# Side-chain changes in a minibinder against a DUF35 protein

The target, a DUF35 domain-containing protein from Pseudomonadota, poses a mixed chemical problem. An exposed strand edge offers backbone hydrogen bonds, the sheet beside it is nonpolar, and arginines border both. The 63-residue starting binder lays a strand along that edge and a helix across the sheet.

All structures and outcomes here are computed, and none has been confirmed by experiment. Each candidate is compared with the parent, the best design up to that point.

Target sequence: MPQIDPDHQEWWAGLRRHEVLVQECPRCSALIFPPQPTCPHCRCLERGWRKSSGRGKVYSWIVVRRPSHPWFADKVPYPVVVVEMEEGFRVVGSIDCRLEELREGLAVEAGFEDIDEQVTLLRFRVAE

Starting binder: GRFFLRFDIDDFIIEFHGPKSLEKAIELAEEFLEQFNYQYYYYPDPGFAAVLSKIVEELRKRQ

The two are predicted to dock like this:
Amino acid sequence: MPQIDPDHQEWWAGLRRHEVLVQECPRCSALIFPPQPTCPHCRCLERGWRKSSGRGKVYSWIVVRRPSHPWFADKVPYPVVVVEMEEGFRVVGSIDCRLEELREGLAVEAGFEDIDEQVTLLRFRVAE
Amino acid sequence: GRFFLRFDIDDFIIEFHGPKSLEKAIELAEEFLEQFNYQYYYYPDPGFAAVLSKIVEELRKRQ
Repeated sequence: MPQIDPDHQEWWAGLRRHEVLVQECPRCSALIFPPQPTCPHCRCLERGWRKSSGRGKVYSWIVVRRPSHPWFADKVPYPVVVVEMEEGFRVVGSIDCRLEELREGLAVEAGFEDIDEQVTLLRFRVAE
Repeated sequence: GRFFLRFDIDDFIIEFHGPKSLEKAIELAEEFLEQFNYQYYYYPDPGFAAVLSKIVEELRKRQ
């Protein structure tokens, strides 16, 4: 497990519980992702966390057609999506769908892939 | 037809889908880079962050 700051630890711990957590400013209630050391709206140094519904829509995506590492040679082509979560923040993650299904506004929901005891990955799926 | 940008850099071939302008493509590439650096385990392919940085640089030169 990598050495990361407490905000990173909260995010990954949330994924292990099959939750998508987003930082929430306790002073102004702004939702912030990725976590920041201060609230961009009011400069609050306090940190809160809120559980997202896990629902969102595809904002944009990339397709990796040729990876650098040979481990991924048989995984390509694979997409990585930016999802606009319904709460109003954006999250990058993998997605379980065919490339042909991807479009701006595609409704998706968070899924979770348990790799081992320490690591769970966020993996979106089509919500309909 | 959808608009997309394709990059062939450091053995990667990567397509960016969704942006409708160069400015939006830069925003997208920067967002991926920022979230990748935070969420390293999403993208276990070594060199991915470096390629994203090069893509941002390339896109800014086109402005």

## I13V and Y41M

The binder's strand residue Ile13 pairs with and packs against target Arg65 and Arg66, while its loop residue Tyr41 touches target Pro2 and Trp12. Predicted binding is essentially unchanged, so the parent stays. Valine keeps the strand contacts, and methionine lies against target Val92 instead.

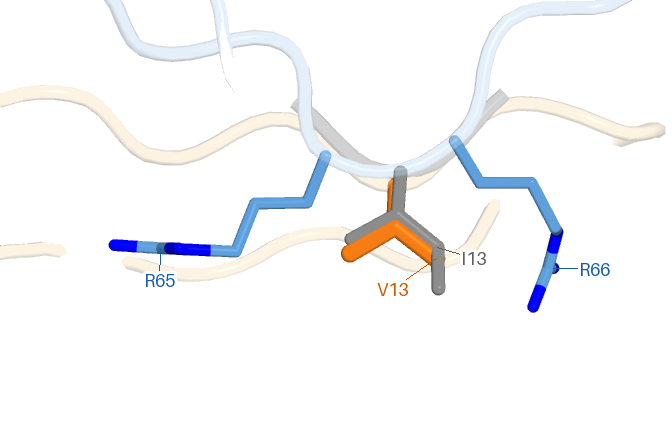
I13V beside target Arg65 and Arg66, with the old side chain gray, the new one orange and target residues blue. The close-ups each come from a single predicted structure, whose polar contacts are dashed; only those that persist from model to model count as bonds in the text.

## F32Y

Phe32, on the binder's first helix, rests on target Trp61, Ile62, Val80, Val82 and Val92. The model rates this candidate about as likely to bind as the parent, which is retained. Tyrosine keeps the packing and adds hydrogen bonds to target Ser60 and nearby backbone. Their benefit may be offset by the cost of taking a hydroxyl out of water.

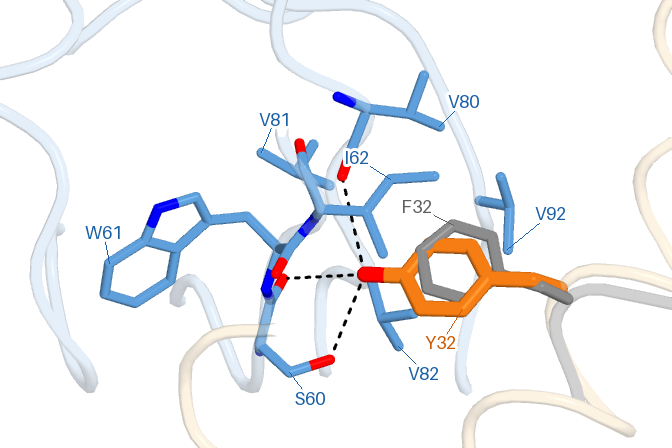
F32Y with target Ser60, Trp61, Ile62, Val80, Val82 and Val92.

## F16H

In the binder's pairing strand, Phe16 packs against target Ile62. With histidine, predicted binding is far weaker, and the change is dropped. No reliable binding arrangement emerges, perhaps because a polar ring is a poor partner for this nonpolar spot.

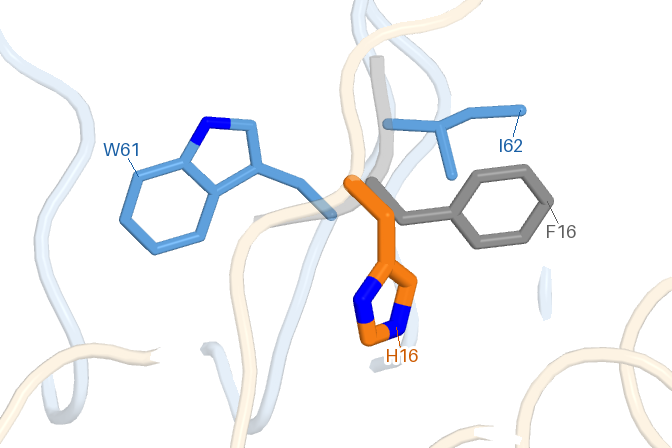
F16H near target Trp61 and Ile62.

## I14Q

Binder Ile14 meets target Ile62 from the same strand. This candidate is less likely to bind, by the model, and is discarded. Glutamine only grazes target Val63 through Arg66, and the salt bridge from binder Asp8 and a backbone bond from binder Ile13, both to Arg66, disappear. Losing a nonpolar, β-branched residue probably loosens the pairing.

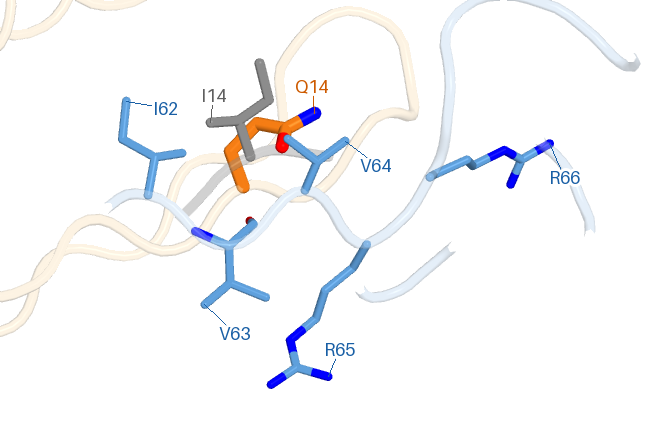
I14Q along target Ile62 through Arg66.

## F32D

This change replaces the binder ring covering target Trp61, Ile62 and the sheet's valines. Predicted binding is sharply reduced, and Phe32 stays. The model finds no convincing complex. A short carboxylate would likely leave the patch uncovered while burying a charge.

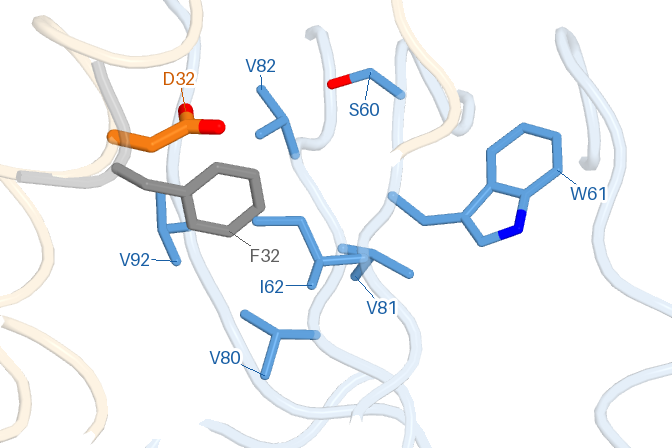
F32D with target Trp61, Ile62, Val80, Val82 and Val92.

## Y41E

Binder Tyr41 lies against target Pro2 and Trp12. Predicted binding holds level, leaving the parent in place. Glutamate merely brushes target Pro2 and His8, which suggests that the ring contributes little in this parent.

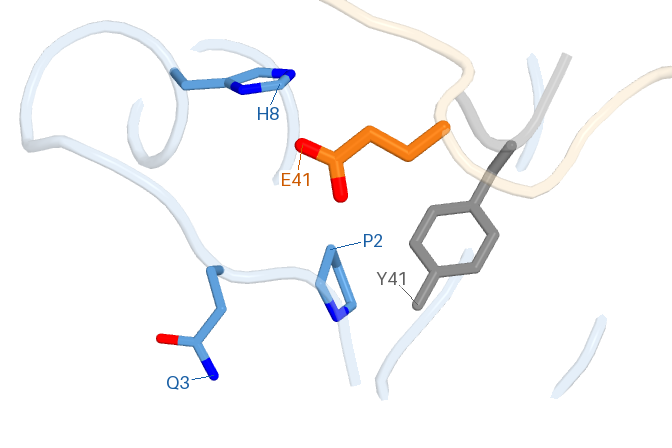
Y41E near target Pro2, Gln3 and His8, with the old binder laid onto the new pose.

## G18E, F32D and Y38M

Binder Gly18, in a loop, skims target Ser60 and Glu104, and Phe32 covers the nonpolar patch. The binder's helical Tyr38 bonds to the backbone of target Asp7 and His8 and packs against His8, Trp11, Pro34 and Pro35.

Predicted binding is weaker, and the set is not kept. The binder shifts: Glu18 finds no lasting partner, Asp32 bonds to target Ser60, and Met38 touches only target Pro34. Aspartate is the likely liability given its result alone, though why the combination suffers less is unclear.

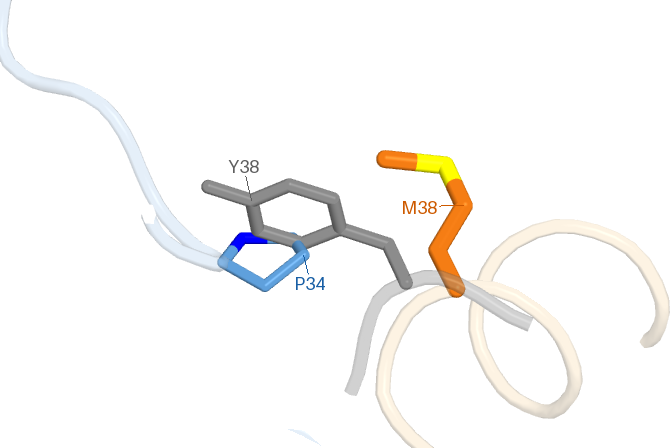
Y38M beside target Pro34, with the old binder laid onto the new pose.

## F32I and Y38K

Both changes replace rings on the binder's helix, Phe32 over the target's nonpolar patch and Tyr38 beside target His8, Trp11 and Pro34. Predicted binding is improved, and this candidate becomes the parent.

Ile32 packs against target Ile62, Val80 and Val92, while Lys38 keeps only target Pro34. Binder Leu28 now reaches target Trp61, Ile62 and Val82, so a smaller residue at 32 may let the helix settle differently. Neither change is tested alone, so the credit belongs to the pair.

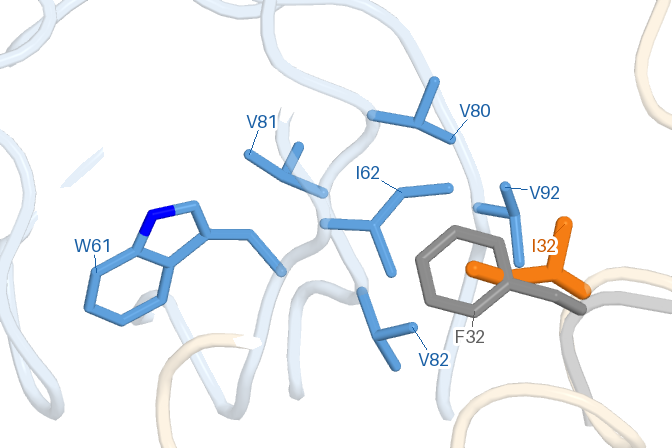
F32I with target Trp61, Ile62, Val80, Val82 and Val92.

## F12M

At the start of the binder's pairing strand, Phe12 contacts target Pro67 and Ser68. The methionine version is more likely to bind, by the model, and is carried forward. Met12 keeps both contacts and adds target Val64, plausibly because a flexible chain reaches where a rigid ring cannot. Farther away, binder Lys24 and Glu27 gain contact with target Tyr59, and the backbone bond to target Trp61 passes from binder His17 to Gly18.

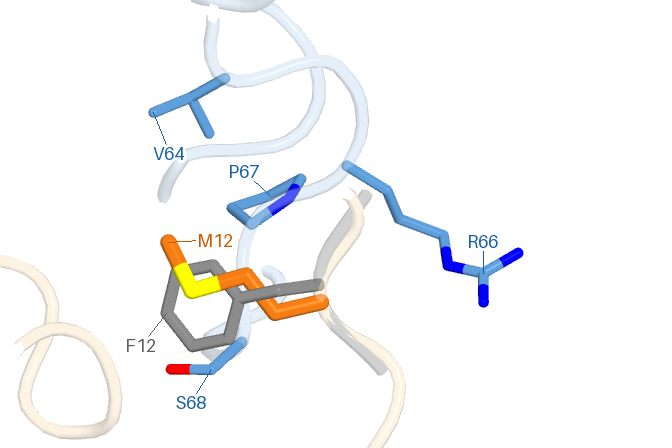
F12M with target Val64, Arg66, Pro67 and Ser68.

## I13L

Binder Ile13 runs alongside target Arg65 and Arg66. Predicted binding drops, so isoleucine stays. Leucine makes the same local contacts, which therefore do not explain the result. Elsewhere, binder Arg6 comes close to the like-charged target Arg65, and hydrogen bonds to target Tyr59 are lost. Since valine was tolerated earlier, β-branching may help hold the strand's shape.

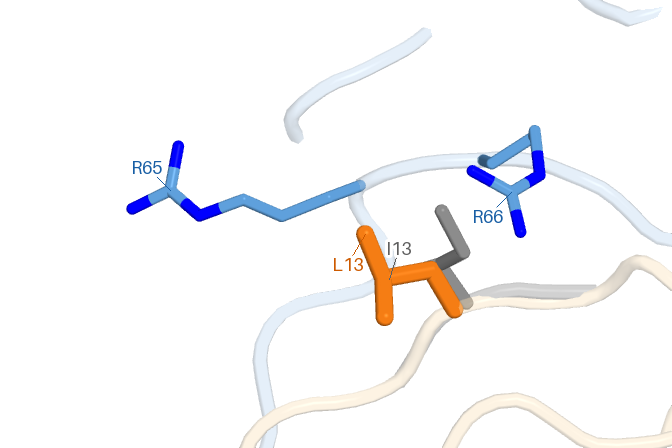
I13L beside target Arg65 and Arg66.

## E15L and Q35N

On the binder's strand, Glu15 pairs with target Val63 and forms a salt bridge with Arg65. On its helix, Gln35 bonds to the backbone of target Arg90 and Val92 and packs against Phe33, Pro34, Val91 and Val92.

The model makes this pair less likely to bind, and it is set aside. Leu15 keeps the backbone pairing without the salt bridge, and Asn35, apparently too short for the hydrogen bonds, touches only target Val92. Either loss could be responsible.

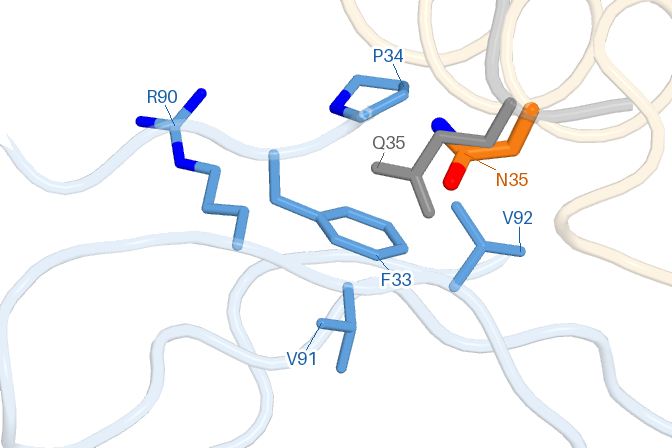
Q35N with target Phe33, Pro34, Arg90, Val91 and Val92.

## Q35A and F48Y

Binder Gln35 bonds to the target backbone at Arg90 and Val92, and Phe48, on the binder's second helix, touches target Ile62. Predicted binding is reduced, and the parent stands. Ala35 retains only target Val92, while Tyr48 leaves Ile62 and hardly meets target Tyr78. Shortening Gln35 again accompanies a decline, but the new hydroxyl may share the blame.

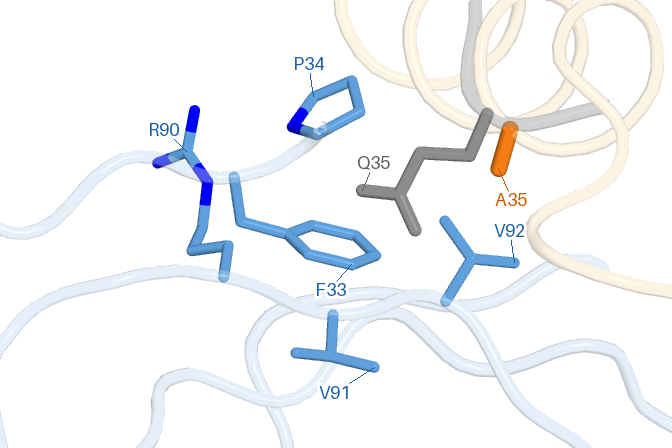
Q35A with target Phe33, Pro34, Arg90, Val91 and Val92.

## I13L, Y41V and Y42T

Binder Ile13 lies against target Arg65 and Arg66. In the binder's loop, Tyr41 now covers target Val80, Val92 and Gly93, and Tyr42 touches target Leu121. Weaker binding is predicted, and none of the changes is adopted.

Leu13 keeps the strand contacts, Val41 holds only target Val92, and Thr42 meets target Trp12. Because I13L is unfavorable alone, the loop changes cannot be judged separately.

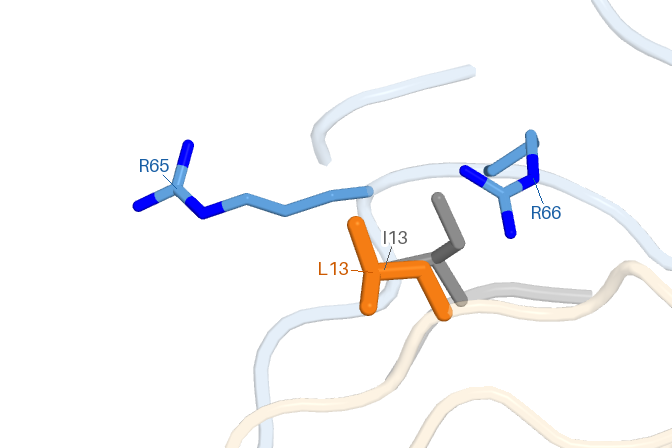
I13L next to target Arg65 and Arg66.

## F16L, P19V and Y43V

Binder Phe16 packs against target Ile62. In the binder's loops, Pro19 grazes target Ser60 and Trp61, and Tyr43 packs against and hydrogen-bonds to target Tyr78. Predicted binding is stronger, making this the new parent.

Leu16 keeps target Ile62, consistent with a need for nonpolar character more than for a ring. Val19 and Val43 only skim target Glu104 and Tyr78, respectively. Binder His17 regains its backbone bond to target Trp61, and binder Lys24 now bonds to the backbone of target Tyr59. The gain may come from a better overall fit, and no single change can claim it.

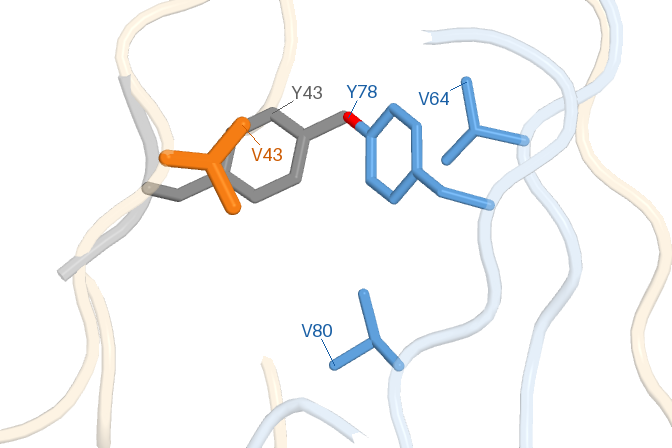
Y43V near target Val64, Tyr78 and Val80.

## I14L and E15M

Binder Ile14 touches target Ile62, and Glu15 pairs with target Val63 and forms a salt bridge with Arg65. By the model, this candidate is less likely to bind, so both residues stay. Leu14 adds packing with target Val64 and Met15 with target Val63, but the salt bridge is gone. Extra nonpolar contact seems not to repay the lost charge pair, the lost β-branching, or both.

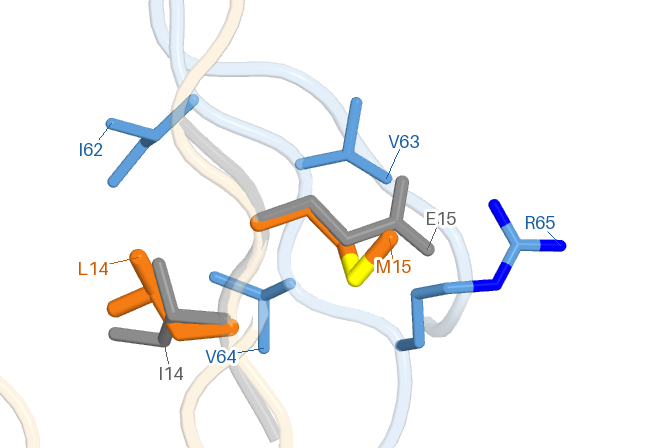
E15M and I14L along target Ile62, Val63, Val64 and Arg65.

## G18A

Binder Gly18 sits loosely near target Tyr59, Ser60, Trp61 and Glu104. Predicted binding is about the same, and glycine is retained. Alanine packs against the last three of these, so a methyl group appears to fit without adding much.

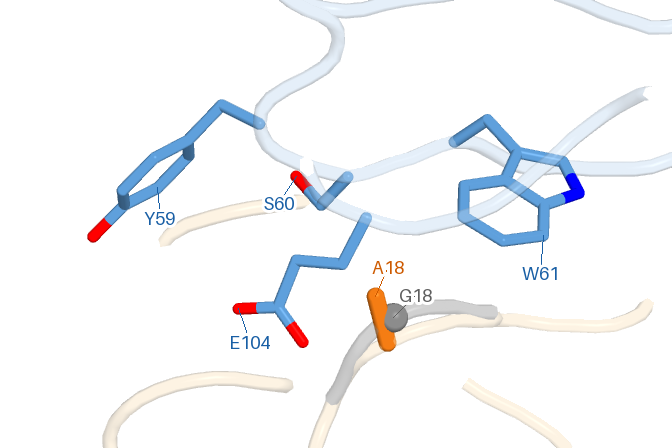
G18A with target Tyr59, Ser60, Trp61 and Glu104.

## R2Y

Near the binder's N terminus, Arg2 hydrogen-bonds to the backbone of target Leu102. The change leaves predicted binding effectively unchanged and is not taken up. Tyrosine makes no persistent contact, suggesting that this peripheral bond is dispensable.

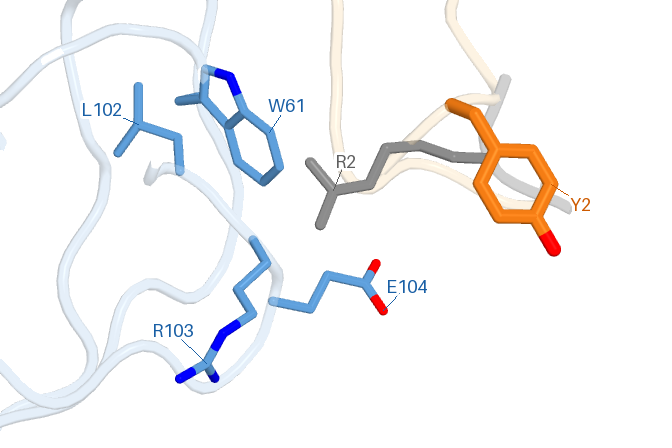
R2Y near target Trp61, Leu102, Arg103 and Glu104.

## The resulting design

The best design carries F12M, F16L, P19V, F32I, Y38K and Y43V. Its predicted binding is far stronger than that of the start, and its interface is modelled with confidence.

Final binder: GRFFLRFDIDDMIIELHGVKSLEKAIELAEEILEQFNKQYYYVPDPGFAAVLSKIVEELRKRQ

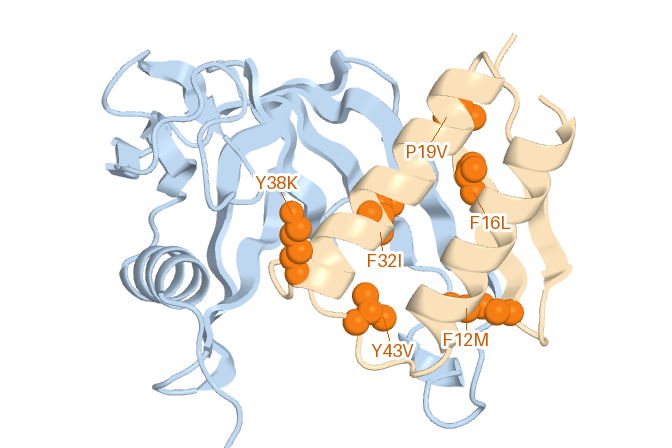
The final complex, with the target pale blue, the binder pale orange and side chains that differ from the start as orange spheres.

## What this target wants

The predictions favor a binder strand, residues 12 to 17, paired with the target edge from Trp61 to Arg66. They favor methionine at binder position 12 to reach target Val64, β-branched nonpolar residues at 13 and 14, and a nonpolar residue at 16 against target Ile62.

On the binder's helix, Leu28 and a hydrophobic residue at 32 cover the target's sheet. Isoleucine at 32 with lysine at 38 does better than the original aromatic pair. Binder Glu15, facing target Arg65, and Gln35, reaching the backbone of target Arg90 and Val92, look worth keeping, although neither is changed alone. Binder Glu27 and Glu31 pair with target Arg90, and binder Lys20 and Lys24 with target Glu104, but these salt bridges are untested.

The predictions disfavor aspartate at binder position 32, histidine at 16, glutamine at 14 and leucine at 13. Added hydrogen bonds or packing do not reliably improve predicted binding, and the single changes at 2, 18 and 41 that leave it level suggest some freedom around the rim.